# Tuning a nanobody against a cyclophilin-like protein from Terriglobia

Target, a cyclophilin TM1367-like domain-containing protein (possibly just one domain): MTMYKVIIRVGDIVLDCEWNDSPTANLIHAALPIDARGNYWGGEIYFEIPVQAPQEERARAVVEPGTVAYWPAGHCLCVFWGPTPASEGDECRAASAVNIVGRVINADVLPGLTAREIRVEAGT

Starting binder, a 117-residue nanobody: QVQLQESGGGLVQPGGSLRLSCAASGSVDSIIISGWYRQAPGKQRELVAAIFRTGATYYADSVKGRFTISRDNAKNTVYLQMNSLKPEDTAVYYCTANLEGDPAEYWGQGTQVTVSS

Predicted structure:
Amino acid sequence: MTMYKVIIRVGDIVLDCEWNDSPTANLIHAALPIDARGNYWGGEIYFEIPVQAPQEERARAVVEPGTVAYWPAGHCLCVFWGPTPASEGDECRAASAVNIVGRVINADVLPGLTAREIRVEAGT
Amino acid sequence: QVQLQESGGGLVQPGGSLRLSCAASGSVDSIIISGWYRQAPGKQRELVAAIFRTGATYYADSVKGRFTISRDNAKNTVYLQMNSLKPEDTAVYYCTANLEGDPAEYWGQGTQVTVSS
């Protein structure tokens, strides 16, 4: 499997990501760079992106901490690190099924996020 | 900042219906998520429904097919239509809002729903 290097900047914090080669991940990668404003929902930050992709067959609502996913219902890119208002227990749960795009390698920084300014760009 | 006021709670028989309303004032244009939580005696609060600015919705499994969340932007009001009510739906229902770029969640005072057997 080929993995892409992607950077998500949240204010001054840099998220080092590896993205898969799914149809959704490829569509988003082709649209980089993306500037957006982040919204928090418990242990999740999400933001609208200029990409419309259908729900993939392997889409799911419950994901692992550190997951980067695309939410078709909202046309959003999402990053999860903890329980959301939709979660049961300690799980990371999206509002509805999401397409898995990748993961944050340095996921330990995610609970400290507070900024709104988002830039998604190809990694070096 | 937003202020939220719930109304429409009350006593209803099993199988009945109620419609809750949540009127918002203040920075209403910044609202990106509106939600309804409930808390039964001795239980933790749970999110039962949410509506996002994009129109996407969330429902807890326990209420899917029975509850509908909707929004009237002209009145800055969010509704929860509750049908086929059961005794286990008895709780205080709270309206909530999340504002763009703000991790804080704003809460109403709550409205009691009682489904009597």

The site combines strands carrying the target's N39, W41, Y46 and W71 with loops carrying A73, G74, P85, A86, A95 and R116. The nanobody, numbered sequentially along its chain, reaches it with all three CDRs and framework residue L47. Every structure and binding outcome here comes from computation, not measurement.

Each variant is built on and compared with the template, meaning the best design so far. Edits are always in the binder.

## 1. P103Y

P103, in CDR3, has no steady contact with the target. Relative to the template, P103Y probably binds about the same. The tyrosine packs against the target's Y40 and T114 and hydrogen bonds to the T114 backbone. Losing proline's rigidity may offset these gains, and the edit is not kept.

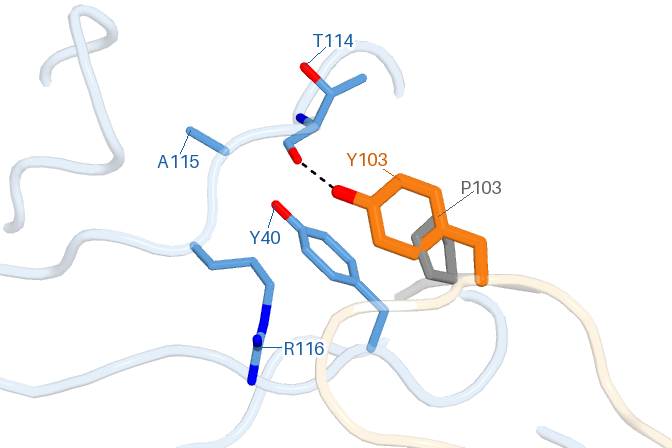
P103Y near the target's Y40, T114 and R116, with the old side chain gray, the new one orange and target residues blue. Dashes in these pictures mark polar contacts in a single prediction; the text follows the consensus of the predictions, so the two can differ.

## 2. S34T and A56S

S34 in CDR1 makes no lasting target contact, while A56 in CDR2 rests against the target's W71 and A73. This double mutant should bind far less tightly than the template.

T34 remains out of contact. S56 still meets W71 and hydrogen bonds to the A73 backbone, and the binder's G101 gains a backbone hydrogen bond with the target's G38. Burying a hydroxyl beside tryptophan could be costly, but either edit might be responsible.

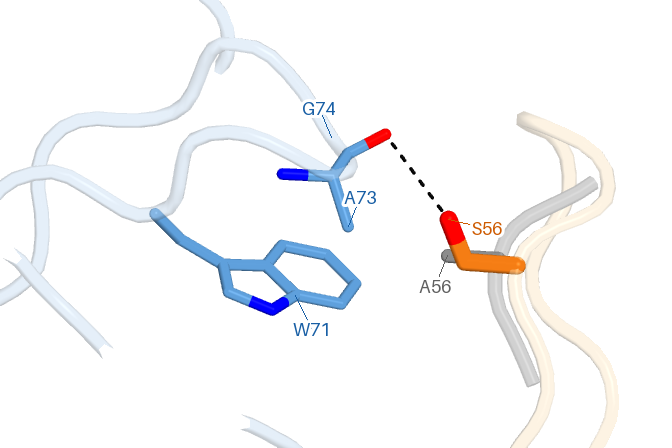
A56S beside the target's W71, A73 and G74.

## 3. Y58F

Y58, in CDR2, lies against the target's A86 and A95. Removing its hydroxyl is a predicted improvement for binding. F58 has the same partners, so the contacts don't explain the gain, though a less polar ring may suit two alanines. Y58F enters the template.

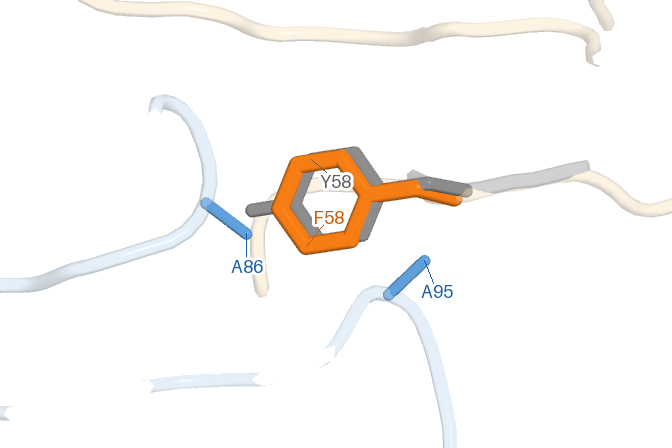
Y58F with the target's A86 and A95.

## 4. I33V and F58Y

I33 in CDR1 packs against the target's W41, and F58 against A86 and A95. Introducing both edits decreases predicted affinity. V33 only grazes W41 and Y46, while Y58 keeps both alanine contacts. Looser packing and the reversal of the previous gain could each contribute, so the template stands.

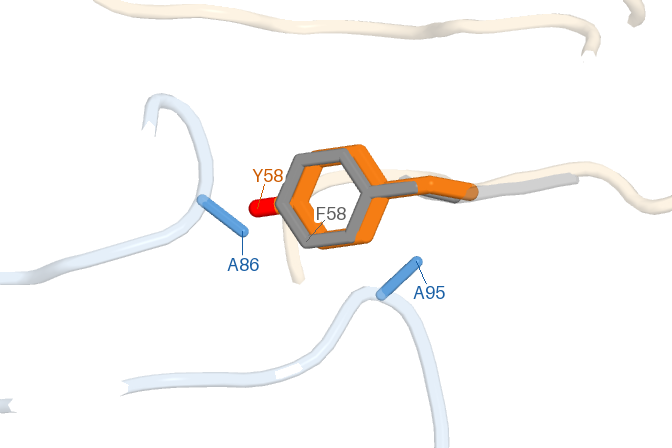
F58Y next to the target's A86 and A95.

## 5. D102M

D102, in CDR3, has no stable partner on the target. With methionine there, the binder probably binds much as the template does. M102 finds no partner either, which likely explains the indifference, although the binder's F52 loses contact with the target's Y46. The edit is dropped.

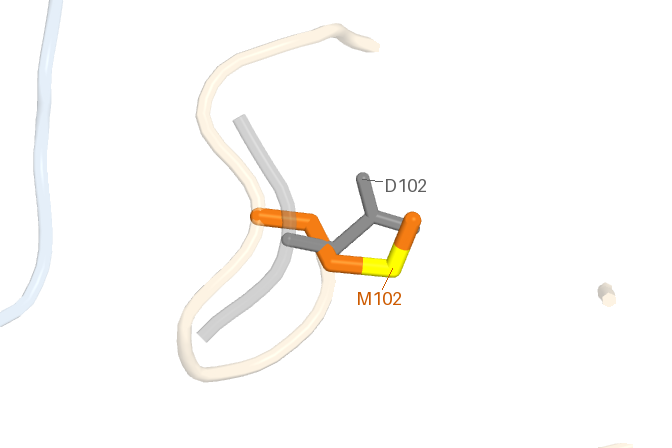
D102M, with no target residue close enough to be drawn.

## 6. I32L

I32, in CDR1, leans on the target's N39. The I32L mutant should bind less tightly than the template. Leucine still reaches N39, so no lost contact accounts for this. Isoleucine branches at the beta carbon and leucine one carbon farther out, which may matter for the loop's shape.

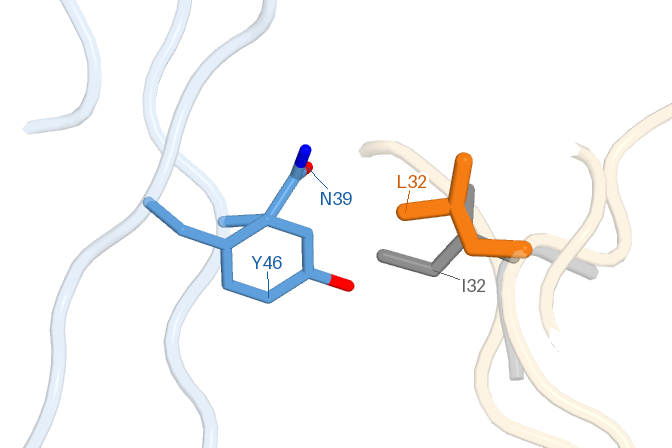
I32L near the target's N39 and Y46.

## 7. I33V

This time I33, which sits against the target's W41, is shortened alone. The edit is a predicted setback for binding. Valine again only brushes W41 and Y46, suggesting that isoleucine's extra carbon is needed to reach this aromatic surface. It could also explain at least part of the loss in variant 4.

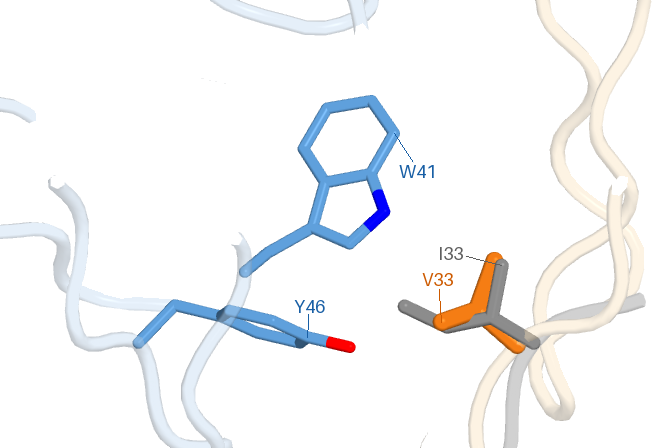
I33V facing the target's W41 and Y46.

## 8. I33F

The same isoleucine on the target's W41 now becomes phenylalanine. This sharply decreases predicted affinity. No reliable bound pose emerges, so there are no new contacts to read. The ring is plausibly too large, which, together with the valine result, points to a closely fitted space.

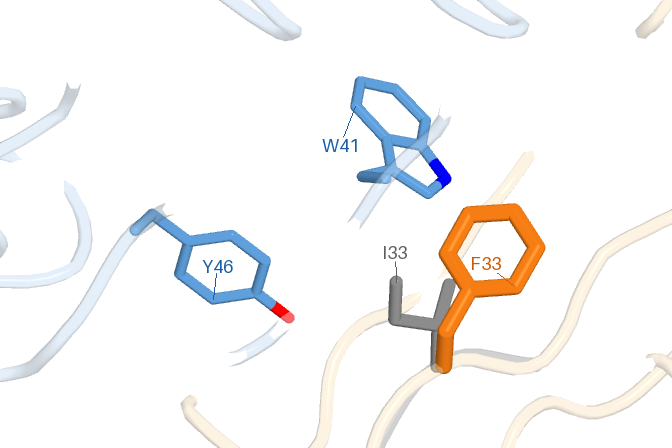
I33F laid onto the earlier design's pose, with the target's W41 and Y46.

## 9. F58W

F58 covers the target's A86 and A95. Relative to the template, F58W probably binds far worse. Tryptophan keeps both partners, but the binder's A56 loses the target's A73. In CDR3, G101 gains the backbone hydrogen bond to the target's G38, and P103 meets the target's Y40. The broad double ring may push CDR2 out of place at a cost those gains cannot cover.

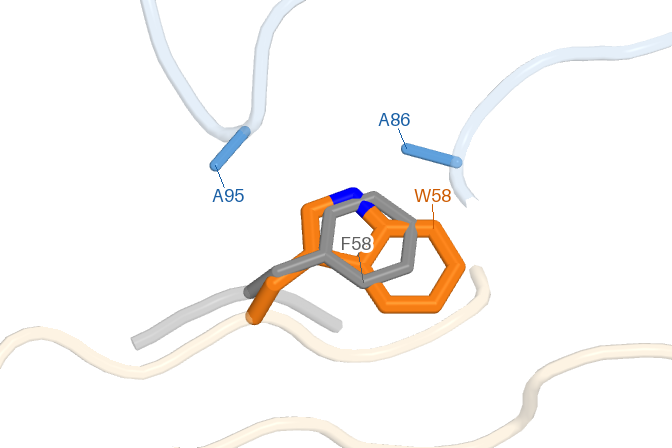
F58W against the target's A86 and A95.

## 10. A56V

A56 nestles against the target's W71 and A73. The A56V mutant should hold the target more weakly than the template does. Valine retains both contacts, and the G101 backbone gains a hydrogen bond to the target's N39, but the binder's T54 comes off the target's G74. Extra bulk here may lift the tip of CDR2.

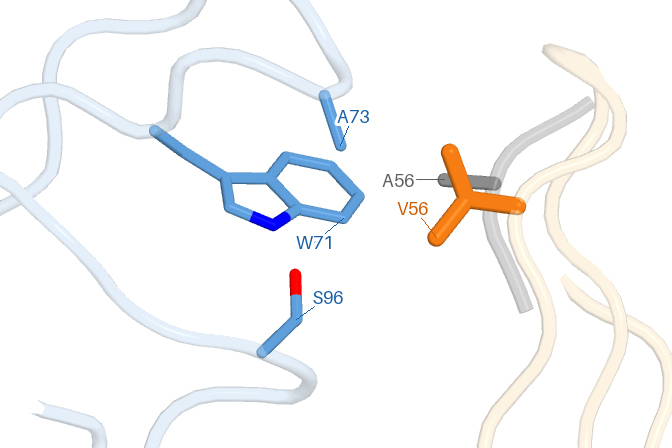
A56V among the target's W71, A73 and S96.

## 11. I32R and G101D

I32 contacts the target's N39, while G101 in CDR3 only skims N39 and R116. Together, these edits are a predicted setback. R32 still packs on N39, and D101 forms salt bridges with the target's R37 and R116.

Exposed salt bridges often contribute little because water competes for the charges. The loss might come from the long arginine, from giving up glycine's backbone freedom, or from both.

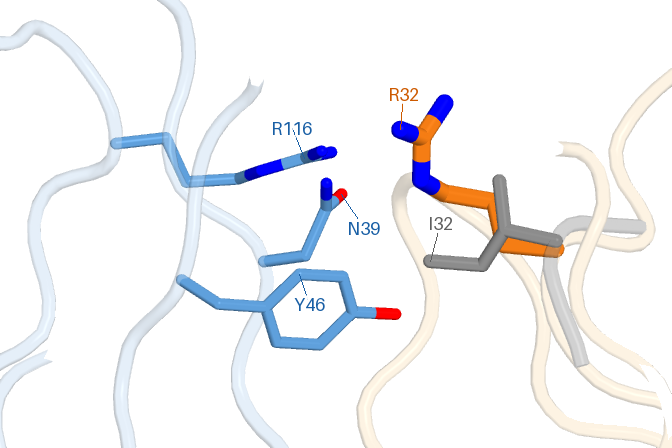
I32R near the target's N39, Y46 and R116.

## 12. I32T and F58Y

I32 rests on the target's N39, and F58 on A86 and A95. Introducing this pair increases predicted affinity, and both edits enter the template.

T32 and Y58 keep those partners while CDR3 engages further: E100 forms a salt bridge with the target's R37, G101 makes its backbone hydrogen bond with G38, and P103 packs against Y40. The binder's D61 also no longer sits near the target's like-charged E88.

With Y58 restored, the design differs from the start only by I32T, making threonine the likely source of the gain. It keeps isoleucine's beta branch in a smaller, more polar form that may suit an asparagine neighbor.

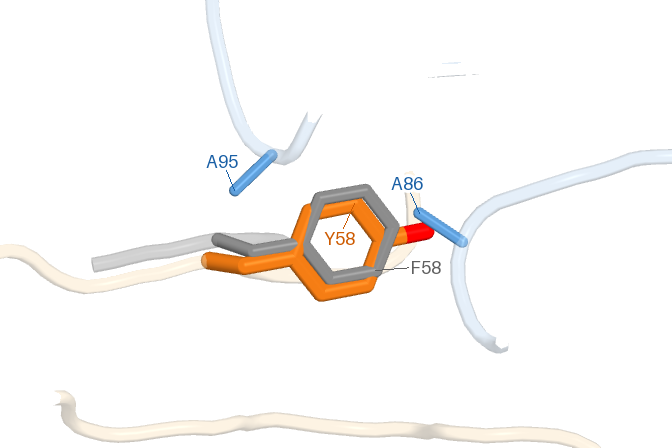
F58Y alongside the target's A86 and A95.

## 13. D102M

In the new template, D102 lightly touches the target's Y40. Swapping in methionine probably leaves binding about the same. M102 is just as marginal a contact, and G101 loses its hydrogen bond to the target's G38, so that bond alone seems not to be decisive. D102 stays.

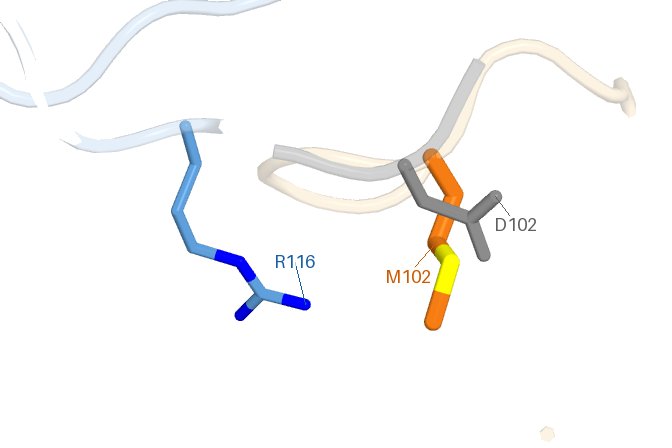
D102M near the target's R116.

## 14. F52Y

F52, in CDR2, is surrounded by the target's W41, Y46, W71 and A95. The F52Y mutant should bind much less tightly than the template. It yields no trustworthy pose, so the cause is uncertain, but this largely aromatic pocket may offer a hydroxyl neither room nor a hydrogen bond partner.

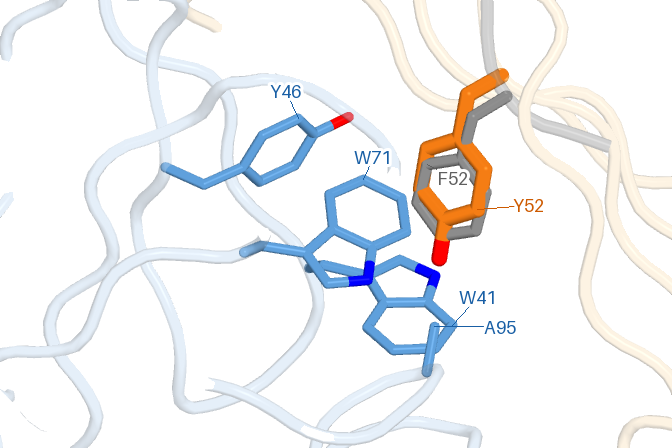
F52Y with the target's W41, Y46, W71 and A95.

## 15. G101L and D102Y

G101 hydrogen bonds to the target's G38 through the backbone, and D102 grazes Y40. Enlarging both is a major predicted setback.

Y102 packs against Y40, but L101 has no steady contact. The binder's T32, T54 and P103 also lose the target's N39, G74 and Y40, respectively. Losses across all three CDRs suggest the whole binder shifts, though neither edit can be singled out.

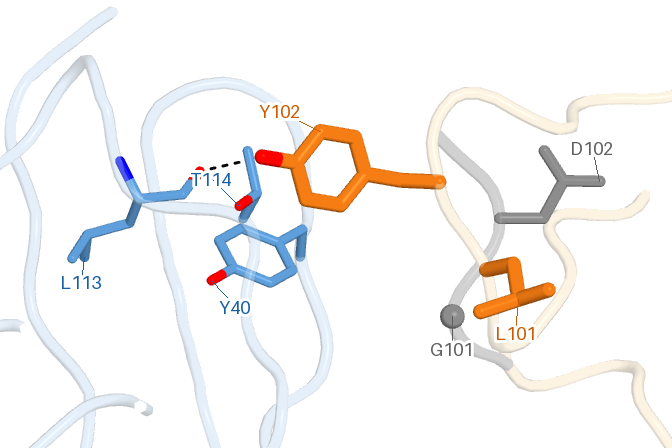
G101L and D102Y, with the old binder laid onto the new pose, near the target's Y40, L113 and T114.

## 16. T54Q

T54, in CDR2, touches the target's G74. Introducing glutamine increases predicted affinity, and T54Q joins the template. Q54 keeps G74 and extends to the target's E48, packing against it and forming a hydrogen bond. The longer side chain likely helps by bringing an amide donor to a carboxylate that threonine does not reach.

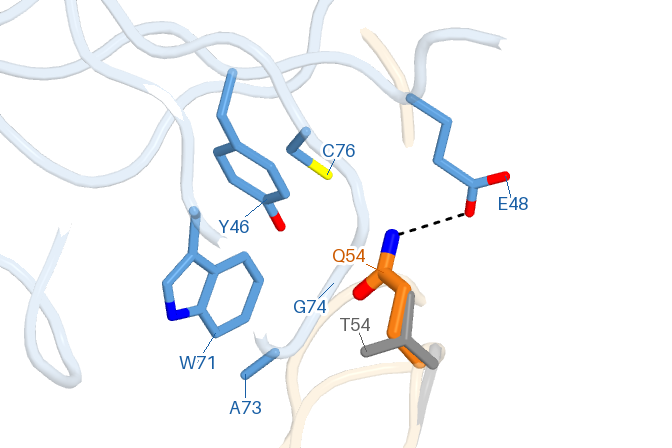
T54Q among the target's Y46, E48, W71, G74 and C76.

## 17. Y58K

Y58 sits on the target's A86 and A95. Relative to the template, Y58K probably binds about the same. Lysine retains both contacts, presumably through its hydrocarbon stem, so a ring seems optional here. The binder's E100 and P103 gain packing against the target's R37 and T114, respectively, without a clear benefit. Y58 stays.

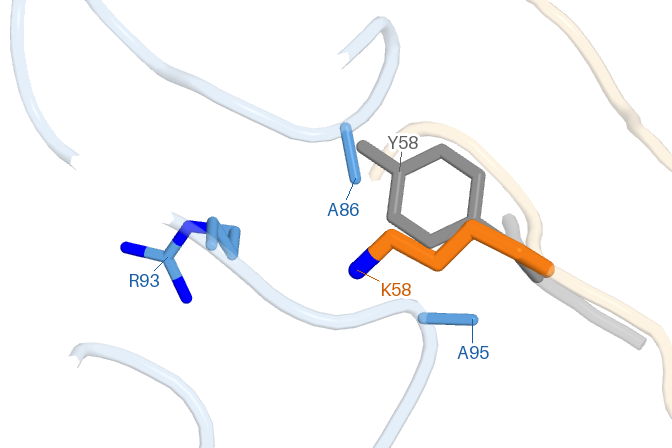
Y58K near the target's A86, R93 and A95.

## 18. Q54L

Q54 packs against the target's E48 and G74 and hydrogen bonds to E48. The Q54L mutant should bind far more weakly than the template.

Leucine keeps the packing but cannot form the hydrogen bond, and new packing of the binder's E100 on the target's R37 does not compensate. Covering a carboxylate with a nonpolar group is likely costly, which supports the amide as the useful part of Q54.

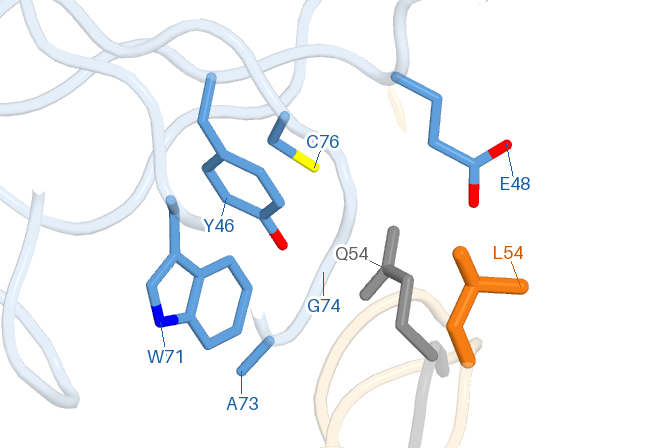
Q54L among the target's Y46, E48, W71, G74 and C76.

## What this target wants

The best design is variant 16, which differs from the start by I32T and T54Q. It is predicted to bind far better, with a confidently modelled interface.

Final sequence: QVQLQESGGGLVQPGGSLRLSCAASGSVDSITISGWYRQAPGKQRELVAAIFRQGATYYADSVKGRFTISRDNAKNTVYLQMNSLKPEDTAVYYCTANLEGDPAEYWGQGTQVTVSS

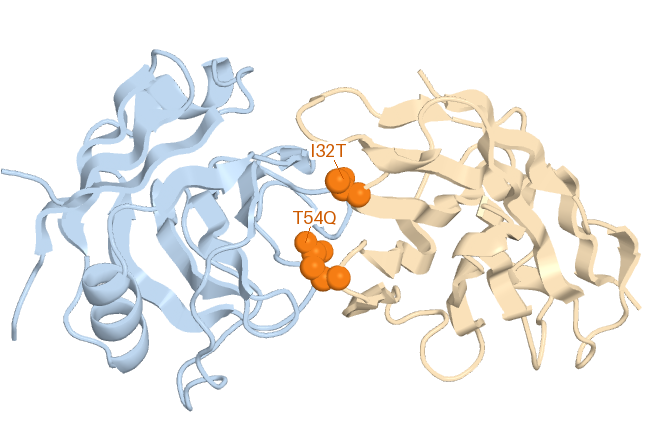
The final complex, with the target pale blue, the binder pale orange and side chains that differ from the start as orange spheres.

The predictions favor a closely fitted nonpolar core. The binder's F52 sits among the target's W41, Y46, W71 and A95, with I33 on W41 and Y46, A56 on W71, and the untested L47 on W41 and P85. Avoid a hydroxyl at 52, a smaller or larger residue at 33, and added bulk at 56.

Around that core, they favor threonine at binder position 32 beside the target's N39 and glutamine at 54 donating a hydrogen bond to E48, with leucine disfavored at both. Position 58, over the target's A86 and A95, accepts tyrosine or lysine but not tryptophan. Phenylalanine helps there in the starting design and is untested alongside T32.

In CDR3, the best model has E100 paired with the target's R37, G101 bonded to the G38 backbone and P103 on Y40. Position 102 tolerates methionine, while both variants that replace G101 lose predicted affinity, each with a second edit present. Extra contacts in this loop do not reliably help, so the predictions favor leaving it as it is.